# Designing an antibody against CopZ

How can an antibody grip a surface crowded with charges of both signs? This site on the bacterial copper chaperone CopZ sets an acidic loop beside an exposed strand and a helix that mixes alanines with long charged side chains. A binder must compete with water for all of these groups. The structures here are computed, and every effect on binding is an estimate untested by experiment.

Target sequence: MADKREILNVGGMSCEMCAKSVARALKTLDGVHHVKVELDDDLVEVDYDESKVELAALKKAVEEAGYDIV

Starting antibody Fv: VH: QVQLQESGPGLVKPSETLSLTCTVSGGSIDISKKIWGWIRQPPGKGLEWIGSIGRGAITTYNPSLKSRVTISVDTSKNQFSLKMNSMTAADTAVYYCARIRRTYIMDEGPRLTRSFAYWGQGTLVTVSS VL: QSALTQPPSVSGAPGQRVAISCTGSSANIGAGNSVHWYQQLPRTAPKLLIYGNSFRASGVPDRFSGSQSGTSASLVITGLQPEDEADYFCQSFDDSLNAEVFGTGTKVTVL

Modelled complex:
Amino acid sequence: MADKREILNVGGMSCEMCAKSVARALKTLDGVHHVKVELDDDLVEVDYDESKVELAALKKAVEEAGYDIV
Amino acid sequence: QVQLQESGPGLVKPSETLSLTCTVSGGSIDISKKIWGWIRQPPGKGLEWIGSIGRGAITTYNPSLKSRVTISVDTSKNQFSLKMNSMTAADTAVYYCARIRRTYIMDEGPRLTRSFAYWGQGTLVTVSS
Amino acid sequence: QSALTQPPSVSGAPGQRVAISCTGSSANIGAGNSVHWYQQLPRTAPKLLIYGNSFRASGVPDRFSGSQSGTSASLVITGLQPEDEADYFCQSFDDSLNAEVFGTGTKVTVL
């Protein structure tokens, strides 16, 4: 099992509900294990199985949830 | 990189008021998002949370200390402060300022955590006549 | 009065495994409040080591791991190094006290 960790800079998250929305969008992707949102620093950390999901899909999910990858 | 530095007197007489300031550098104090706190440690002993200040300048205090503690912020100086009234020998401790970091975790279920992610170096305050 | 109890000390030889318990209650760890761990080297400020029960802070080696079960938590250090000699504190929120609470602290000695 080859887990990977990616840190995304995500703009537009100002509240817990914003963090919930981004985290849920990412967690819905098959292969995502953990999502952590650092609310105070505009960072999203994703632990995932790189054989099931690619970085581009992570970024797309964030953007489709309505937030900018900075 | 955020850095925190405590300043204030190292010696306070019994019954007097302690006044400490924490200067934040390498980043904005920005209490609209960030939370800042004070913790103390008597010599050779453990850590005790004093209180925190965050969004809207809302303060939360350790109930055991609440009656004599005030935390405030001065955003123009990028500082926050601690005042503690009626000091006694039992209040002798190293006083730390810290930044609380909020992390929203989604693994098996959602949870919000608060940890003391960044600490100042601490300042010893001795209460002695 | 501490709501989180830790053993006063643990020791091990270099390369060995040590574990530090943090015993809480239904008002704190048992209420689902996360456990955080801090390392305090001699004459220095505490440093965040583990947050959210099991996530390592930036720059913390893999030999440090945390876990939580029921009303208790554990910090494990594998491959013990001389620089790991420090005091370690757990921390959580206590719903009854409405306060952040720290554990009683554990001194780790490397033999």
């Amino acid at each position: 099992m080859a887990d990977k960790r990616e840190i995304l800079n995500v703009g537009g998250m100002s509240c817990e509900m914003c963090a919930k929305s981004v985290a849920r969008a990412l967690k819905t992707l098959d292969g995502v294990h953990h999502v952590k949102v650092e609310l105070d620093d505009d960072l999203v950390e994703v632990d995932y199985d790189e054989s099931k999901v690619e970085l581009a899909a992570l970024k797309k999910a964030v953007e489709e949830a309505g937030y900018d990858i900075v | 990189q955020v850095q925190l530095q405590e300043s204030g007197p190292g010696l306070v007489k019994p019954s007097e008021t302690l006044s400490l300031t924490c200067t934040v550098s390498g980043g904005s104090i920005d209490i609209s998002k960030k939370i800042w706190g004070w913790i103390r440690q008597p010599p050779g002993k453990g850590l005790e949370w004093i209180g925190s200040i965050g969004r809207g300048a809302i303060t939360t205090y350790n109930p055991s200390l609440k009656s004599r503690v005030t935390i405030s912020v001065d955003t123009s100086k990028n500082q926050f402060s601690l005042k503690m009234n009626s000091m006694t020998a039992a209040d002798t401790a190293v006083y730390y300022c810290a930044r609380i970091r909020r992390t929203y975790i989604m693994d098996e279920g959602p949870r919000l955590t608060r940890s003391f992610a960044y600490w100042g170096q601490g300042t010893l305050v001795t209460v002695s006549s | 009065q501490s709501a989180l109890t830790q053993p006063p000390s643990v020791s091990g030889a270099p390369g060995q495994r040590v574990a530090i318990s943090c015993t809480g209650s239904s008002a704190n760890i048992g209420a689902g409040n996360s456990v955080h761990w801090y390392q305090q080297l001699p004459r220095t400020a505490p440093k965040l080591l583990i947050y959210g029960n099991s996530f390592r802070a930036s720059g913390v080696p893999d030999r440090f791991s945390g876990s939580q079960s029921g009303t208790s938590a554990s910090l494990v250090i594998t491959g013990l190094q001389p620089e790991d000699e420090a005091d370690y504190f757990c921390q959580s929120f206590d719903d009854s006290l409405n306060a952040e609470v720290f554990g009683t602290g554990t001194k780790v000695t490397v033999l």

Numbering runs sequentially along each chain. Initially, heavy-chain CDR-H3 follows the target strand, forming backbone hydrogen bonds with V35, V37 and L39. Its arginines pair with target E38, D40 and D41, while the light chain meets target H34 and K36. The starting design is the first lead.

## Candidate 1

Problem: How would you characterise the effect of heavy-chain M106L with light-chain F55Y on binding?

Solution: Favourable: predicted binding improves. Heavy-chain L106 keeps methionine's contacts with target helix residues A23 and K27 and its backbone bond to V35, but leaves R24. In CDR-L2, the new tyrosine retains target K36 and loses H34. These contacts do not explain the gain, and neither mutation is tested alone. Both carry forward.

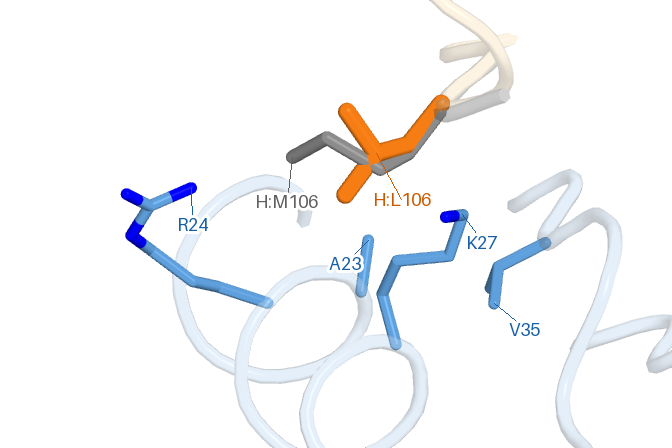
Heavy-chain M106L beside target A23, R24, K27 and V35, with the old side chain gray, the new one orange and target residues blue. Dashes in these pictures mark polar contacts in a single prediction; only those that persist from model to model count as bonds in the text.

## Candidate 2

Problem: Is the heavy-chain L106K, light-chain Y51A variant worse at binding than the current lead?

Solution: Yes, it is predicted to be far worse, and no reliable pose emerges. Lysine may bring an unwelcome positive charge near target K27, while alanine removes the framework ring that rests against target K36.

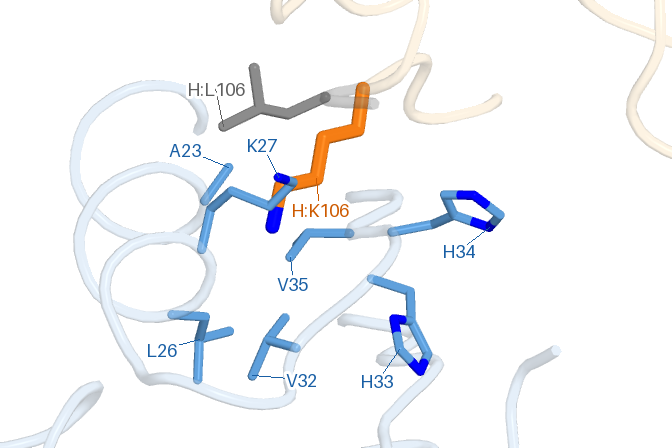
Heavy-chain L106K laid onto the earlier design's pose, near target A23, K27 and V35.

## Candidate 3

Problem: Is heavy-chain L106Q better, worse or the same as the current lead?

Solution: Worse, by prediction. Glutamine keeps the backbone bond to target V35 but loses leucine's contacts with A23 and K27. A polar amide probably suits alanine and the hydrocarbon stem of lysine less well.

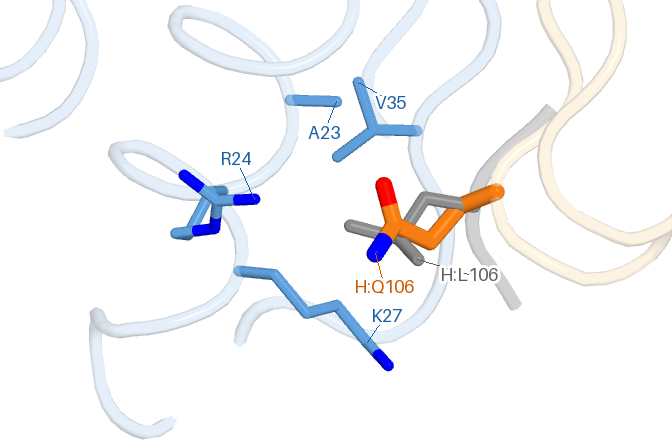
Heavy-chain L106Q with target A23, R24, K27 and V35.

## Candidate 4

Problem: Is binding preserved, improved or reduced following heavy-chain R101M/T103S/D107L and light-chain Y55E?

Solution: Predicted binding is reduced. Methionine still touches target E38 but cannot form arginine's salt bridge, and serine keeps only threonine's hydrogen bond to that residue. Leucine stays against target H34 and adds a backbone bond to K27. Glutamate bonds to target H34 and pairs with K36. The losses at E38 may outweigh these additions.

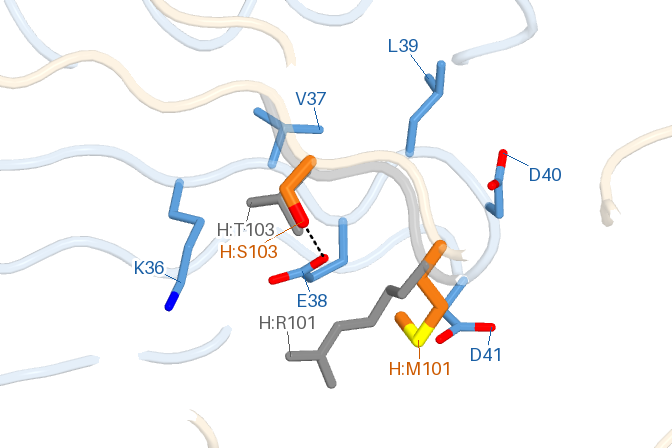
Heavy-chain T103S and R101M along target K36 to D41.

## Candidate 5

Problem: What effect does heavy-chain I100P/R101Y/Y104H/L106F have on binding?

Solution: Strongly unfavourable: predicted binding suffers, and the pose is uncertain. The mutations remove the charge paired with target E38 and alter the side chains covering A19, K20, A23 and K27. Proline may also distort CDR-H3.

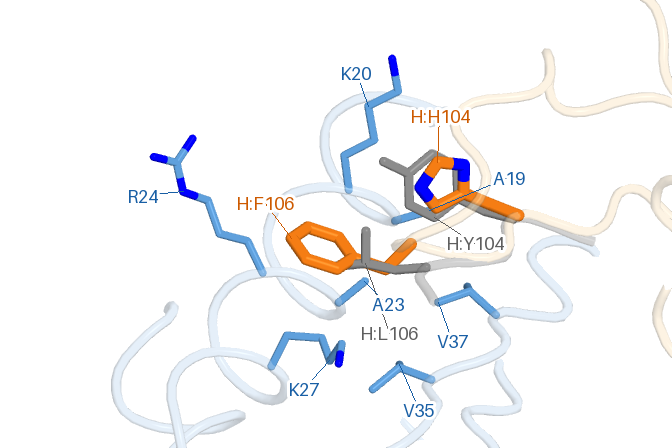
Heavy-chain Y104H and L106F near target A19, K20, A23 and K27.

## Candidate 6

Problem: Does heavy-chain R101L/T103A/L106Q with light-chain Y55I bind worse than the current lead?

Solution: Yes, far worse in the model. Leucine and alanine give up the salt bridge and hydrogen bond to target E38, a likely cost. Isoleucine contacts target H34 instead of K36. Glutamine does reach target A23 and K27 here, so proximity to the helix seems insufficient.

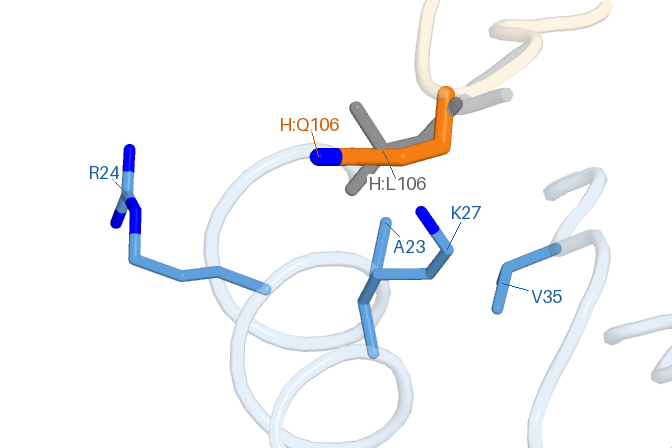
Heavy-chain L106Q beside target A23, R24, K27 and V35.

## Candidate 7

Problem: Is heavy-chain R102Q/I105V/L106T with light-chain Y55R better, worse or the same?

Solution: Much worse, as computed. Glutamine replaces the salt bridge to target D40 with a neutral hydrogen bond. Valine keeps contact with target K36, but threonine leaves A23 and K27. The light-chain arginine pairs with target E45 while approaching R5 and K36, which probably repel it.

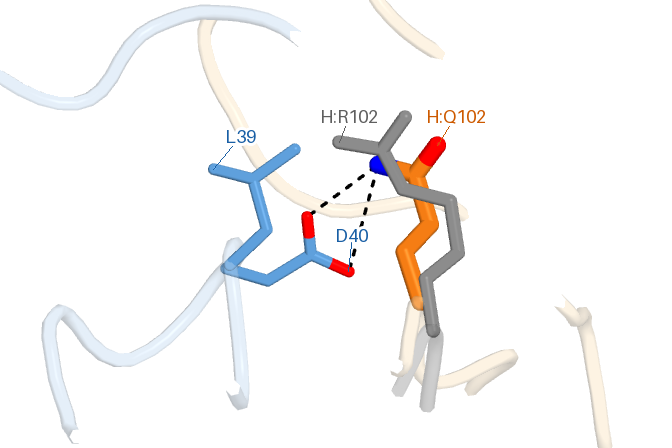
Heavy-chain R102Q beside target L39 and D40.

## Candidate 8

Problem: Does heavy-chain K33R/R101V/Y104L/E108G preserve, improve or reduce binding?

Solution: Predicted binding is greatly reduced, with no dependable placement. Arginine conserves the CDR-H1 charge facing target D42, but valine cannot pair with E38, and leucine removes the ring against the helix. Glycine replaces a residue without steady target contact and may loosen CDR-H3.

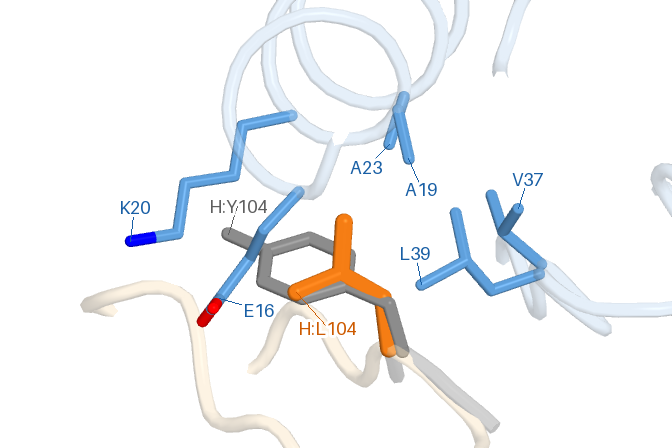
Heavy-chain Y104L near target A19, K20, A23 and V37.

## Candidate 9

Problem: How does heavy-chain R99K/R102L/Y104L/L106T affect binding?

Solution: Very unfavourably, by prediction. Heavy-chain K99 retains target D41 and gains D40, but heavy-chain L102 loses its own salt bridge to D40. Heavy-chain L104 and T106 both leave target A23. Backbone bonds to target V37 and L39 survive, suggesting that strand pairing needs side-chain support.

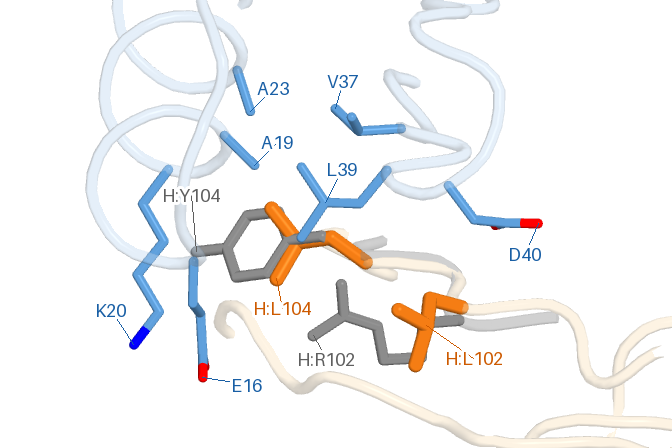
Heavy-chain Y104L and R102L with target A19, K20, A23, V37, L39 and D40.

## Candidate 10

Problem: Is heavy-chain K34Y worse at binding than the current lead?

Solution: No, it is predicted to be better. The CDR-H1 lysine only grazes target D40 and D41, whereas tyrosine lies against D40. Light-chain Y51 also gains a hydrogen bond to target E38. A well-placed ring apparently offers more than a charge without a close partner. This mutation carries forward.

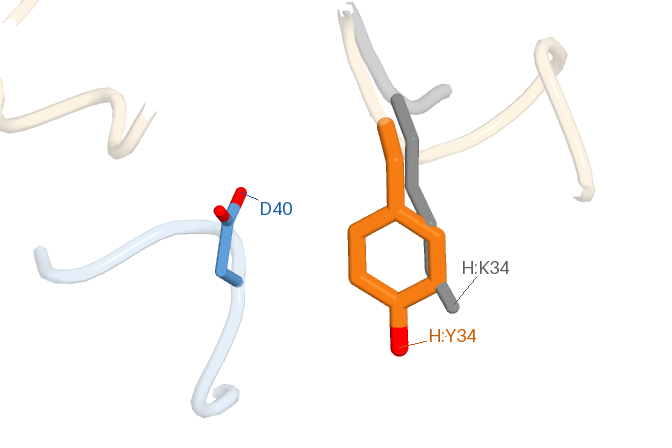
Heavy-chain K34Y beside target D40, with the old binder laid onto the new pose.

## Candidate 11

Problem: Compared with the current lead, is heavy-chain Y34H/T103N/Y104M/I105M better, worse or the same?

Solution: Far worse in the prediction, which cannot settle on a pose. The tyrosines against target D40 and the helix are both replaced. Losing β-branched threonine and isoleucine may also weaken the extended shape that pairs with the target strand.

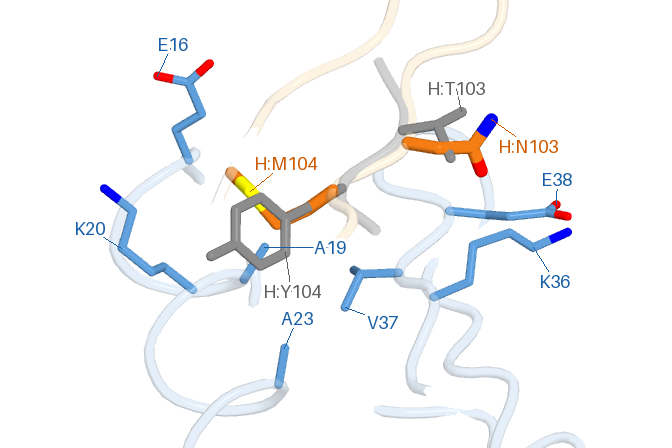
Heavy-chain Y104M and T103N near target K20, A23, K36, V37 and E38.

## Candidate 12

Problem: Is binding preserved, improved or reduced by heavy-chain L112W?

Solution: Reduced, according to the model. In CDR-H3, leucine touches only target E16, while tryptophan also reaches A19, K20 and L39. Heavy-chain R102 gains a salt bridge to E16, and light-chain Y51 loses contact with target E38. The broader interface does not explain the decline.

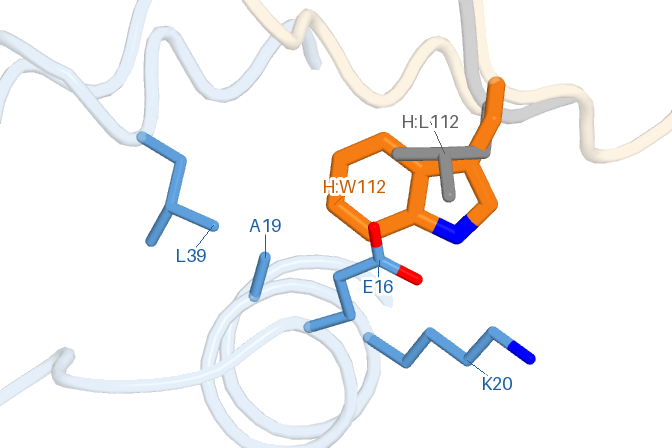
Heavy-chain L112W with target E16, A19, K20 and L39.

## Candidate 13

Problem: How would you characterise the effect of heavy-chain S28P/G109N/L112W/S115T?

Solution: Favourable: computed binding improves. Tryptophan makes the same contacts as in candidate 12. Heavy-chain R102 again pairs with target E16, and heavy-chain Y118 gains a hydrogen bond to target D41, though heavy-chain T103 loses its bond to E38. The other mutations make no steady target contact, yet together they reverse the previous outcome, perhaps by shaping CDR-H1 and CDR-H3. All four carry forward.

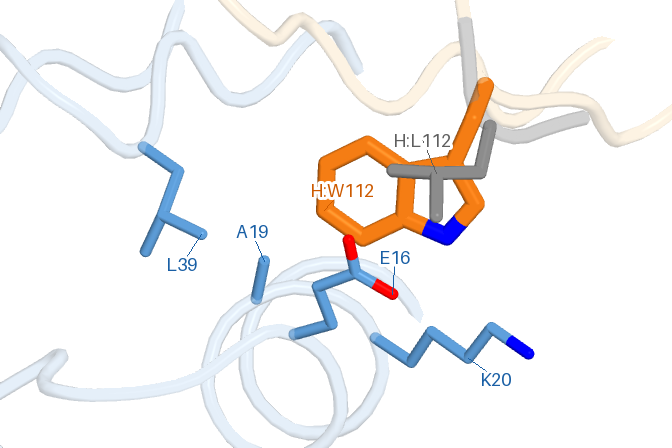
Heavy-chain L112W beside target E16, A19, K20 and L39.

## Candidate 14

Problem: Does heavy-chain R99N/T103Q/I105D/Y118R bind worse than the current lead?

Solution: Yes, it is expected to bind far worse. Heavy-chain N99 and R118 both lose hold of target D41. Glutamine bonds to target E38, while aspartate trades isoleucine's contact with K36 for a bond to H34. Abandoning D41 is a plausible cost.

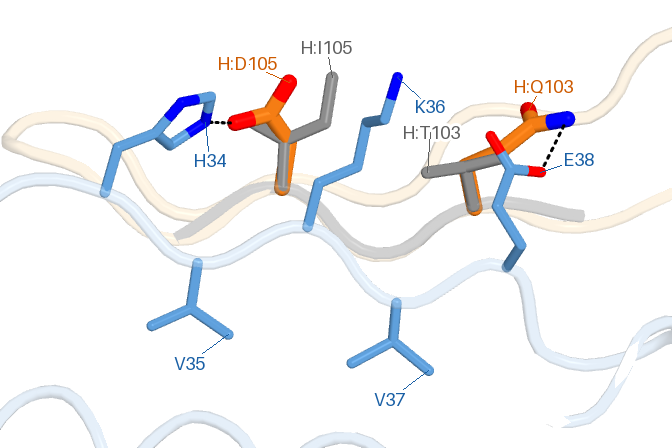
Heavy-chain I105D and T103Q along target H34 to E38.

## Candidate 15

Problem: Is heavy-chain R101N/T103K/W112K with light-chain Y55E better, worse or the same?

Solution: Worse, as modelled. Asparagine replaces salt bridges to target E38 and D41 with a hydrogen bond to D41. Heavy-chain K103 takes over E38, and the light-chain glutamate pairs with target K36. Heavy-chain K112 keeps only target E16 from tryptophan's patch. The new charge pairs apparently cannot repay the losses.

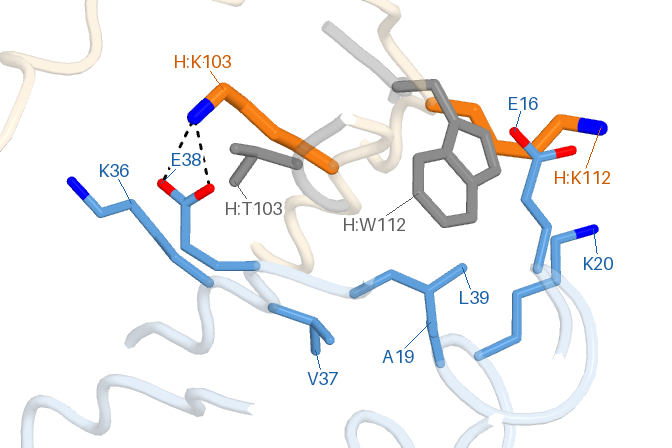
Heavy-chain W112K and T103K near target E16, A19, K20, E38 and L39.

## Candidate 16

Problem: Following heavy-chain Y34A/R102D, is binding preserved, improved or reduced?

Solution: Predicted binding is reduced. Alanine scarcely reaches target D40. Aspartate loses arginine's salt bridges to target E16 and D40, along with the backbone bonds, and places a negative charge near E16. Heavy-chain R55 and R99 pick up those acids, perhaps limiting the damage.

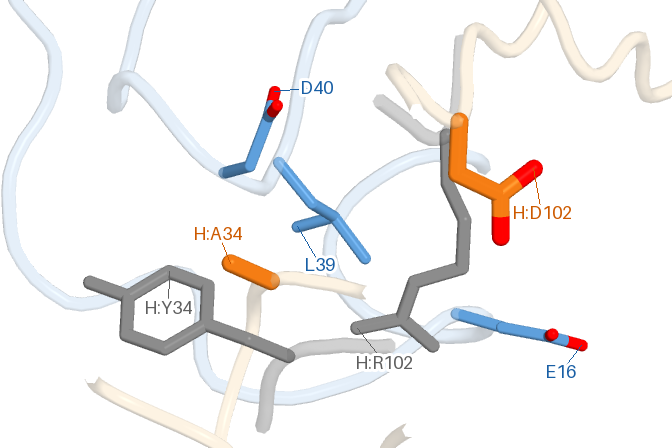
Heavy-chain R102D and Y34A near target E16, L39 and D40.

## Candidate 17

Problem: What is the effect of heavy-chain T103I with light-chain R56G?

Solution: Neutral: predicted binding is about the same. Isoleucine, like threonine, only brushes target K36 to E38. Glycine removes a positive charge near target R5, but light-chain Y55 loses its hydrogen bond to target H34. The effects may be small or may cancel. Neither mutation is retained.

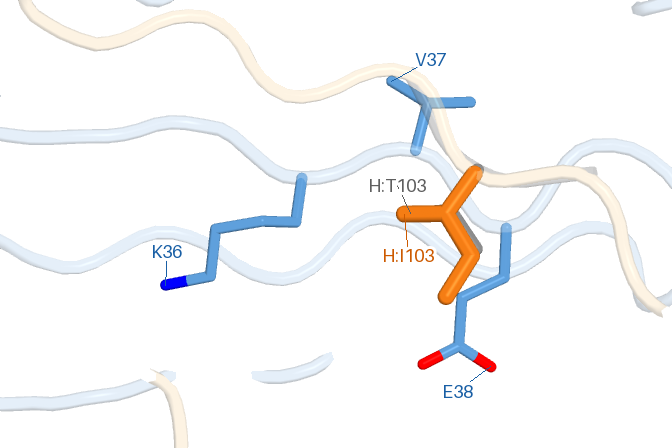
Heavy-chain T103I beside target K36, V37 and E38.

## Candidate 18

Problem: Is heavy-chain R101Y/R102K with light-chain Y51H/Y55V worse than the current lead?

Solution: Yes, predicted binding is far worse. Tyrosine offers target E38 and D41 hydrogen bonds in place of salt bridges. Lysine holds target D40 but loses E16, which arginine's broader charged group can also reach. In the light chain, histidine nearly leaves target K36, and valine cannot bond to H34. These losses probably add up.

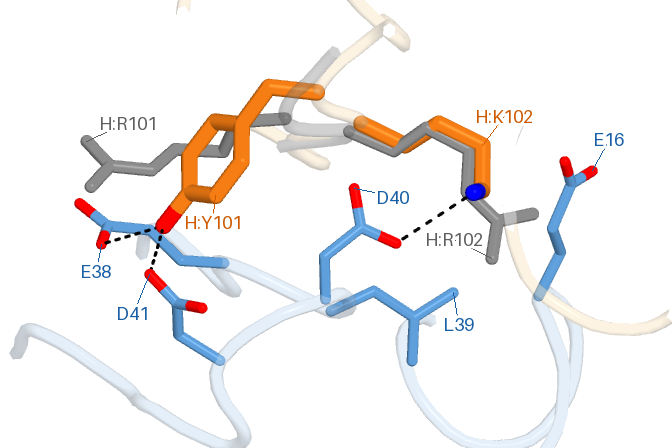
Heavy-chain R101Y and R102K with target E16, E38, D40 and D41.

## What the predictions favour

Candidate 13 is the best design overall, with a confidently modelled interface and far better predicted binding than the start. It carries heavy-chain S28P/K34Y/M106L/G109N/L112W/S115T and light-chain F55Y.

Final sequence: VH: QVQLQESGPGLVKPSETLSLTCTVSGGPIDISKYIWGWIRQPPGKGLEWIGSIGRGAITTYNPSLKSRVTISVDTSKNQFSLKMNSMTAADTAVYYCARIRRTYILDENPRWTRTFAYWGQGTLVTVSS VL: QSALTQPPSVSGAPGQRVAISCTGSSANIGAGNSVHWYQQLPRTAPKLLIYGNSYRASGVPDRFSGSQSGTSASLVITGLQPEDEADYFCQSFDDSLNAEVFGTGTKVTVL

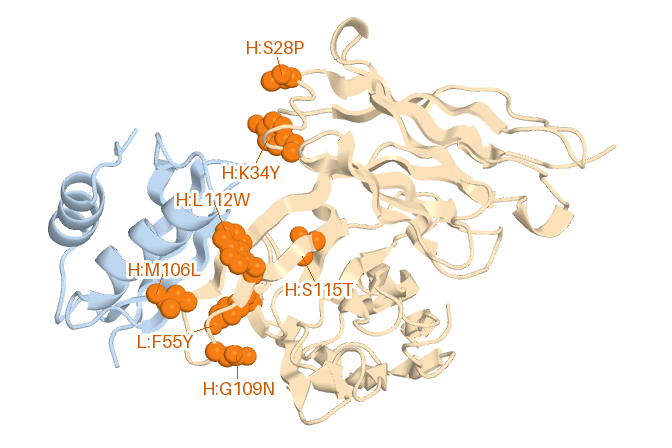
The final complex, with the target pale blue, the binder pale orange and side chains that differ from the start as orange spheres.

The predictions favour a CDR-H3 whose backbone pairs with target V35, V37 and L39. Heavy-chain K33, R99, R101 and R102 supply positive charges for target E16, E38 and D40 to D42, while heavy-chain Y34 and Y118 lie against the acidic loop.

The target helix appears to want hydrophobic cover: an aromatic ring at heavy-chain 104 and a medium aliphatic side chain at 106. Tryptophan at heavy-chain 112 is favoured only with its accompanying loop mutations. Heavy-chain I105 and light-chain Y51 and Y55 cover target K36.

Most of these preferences are inferred from combined mutations. They argue against removing the CDR-H3 arginines that meet the acids, replacing the interface tyrosines, putting polar side chains at heavy-chain 106, or bringing like charges together. Added contacts alone do not ensure better predicted binding.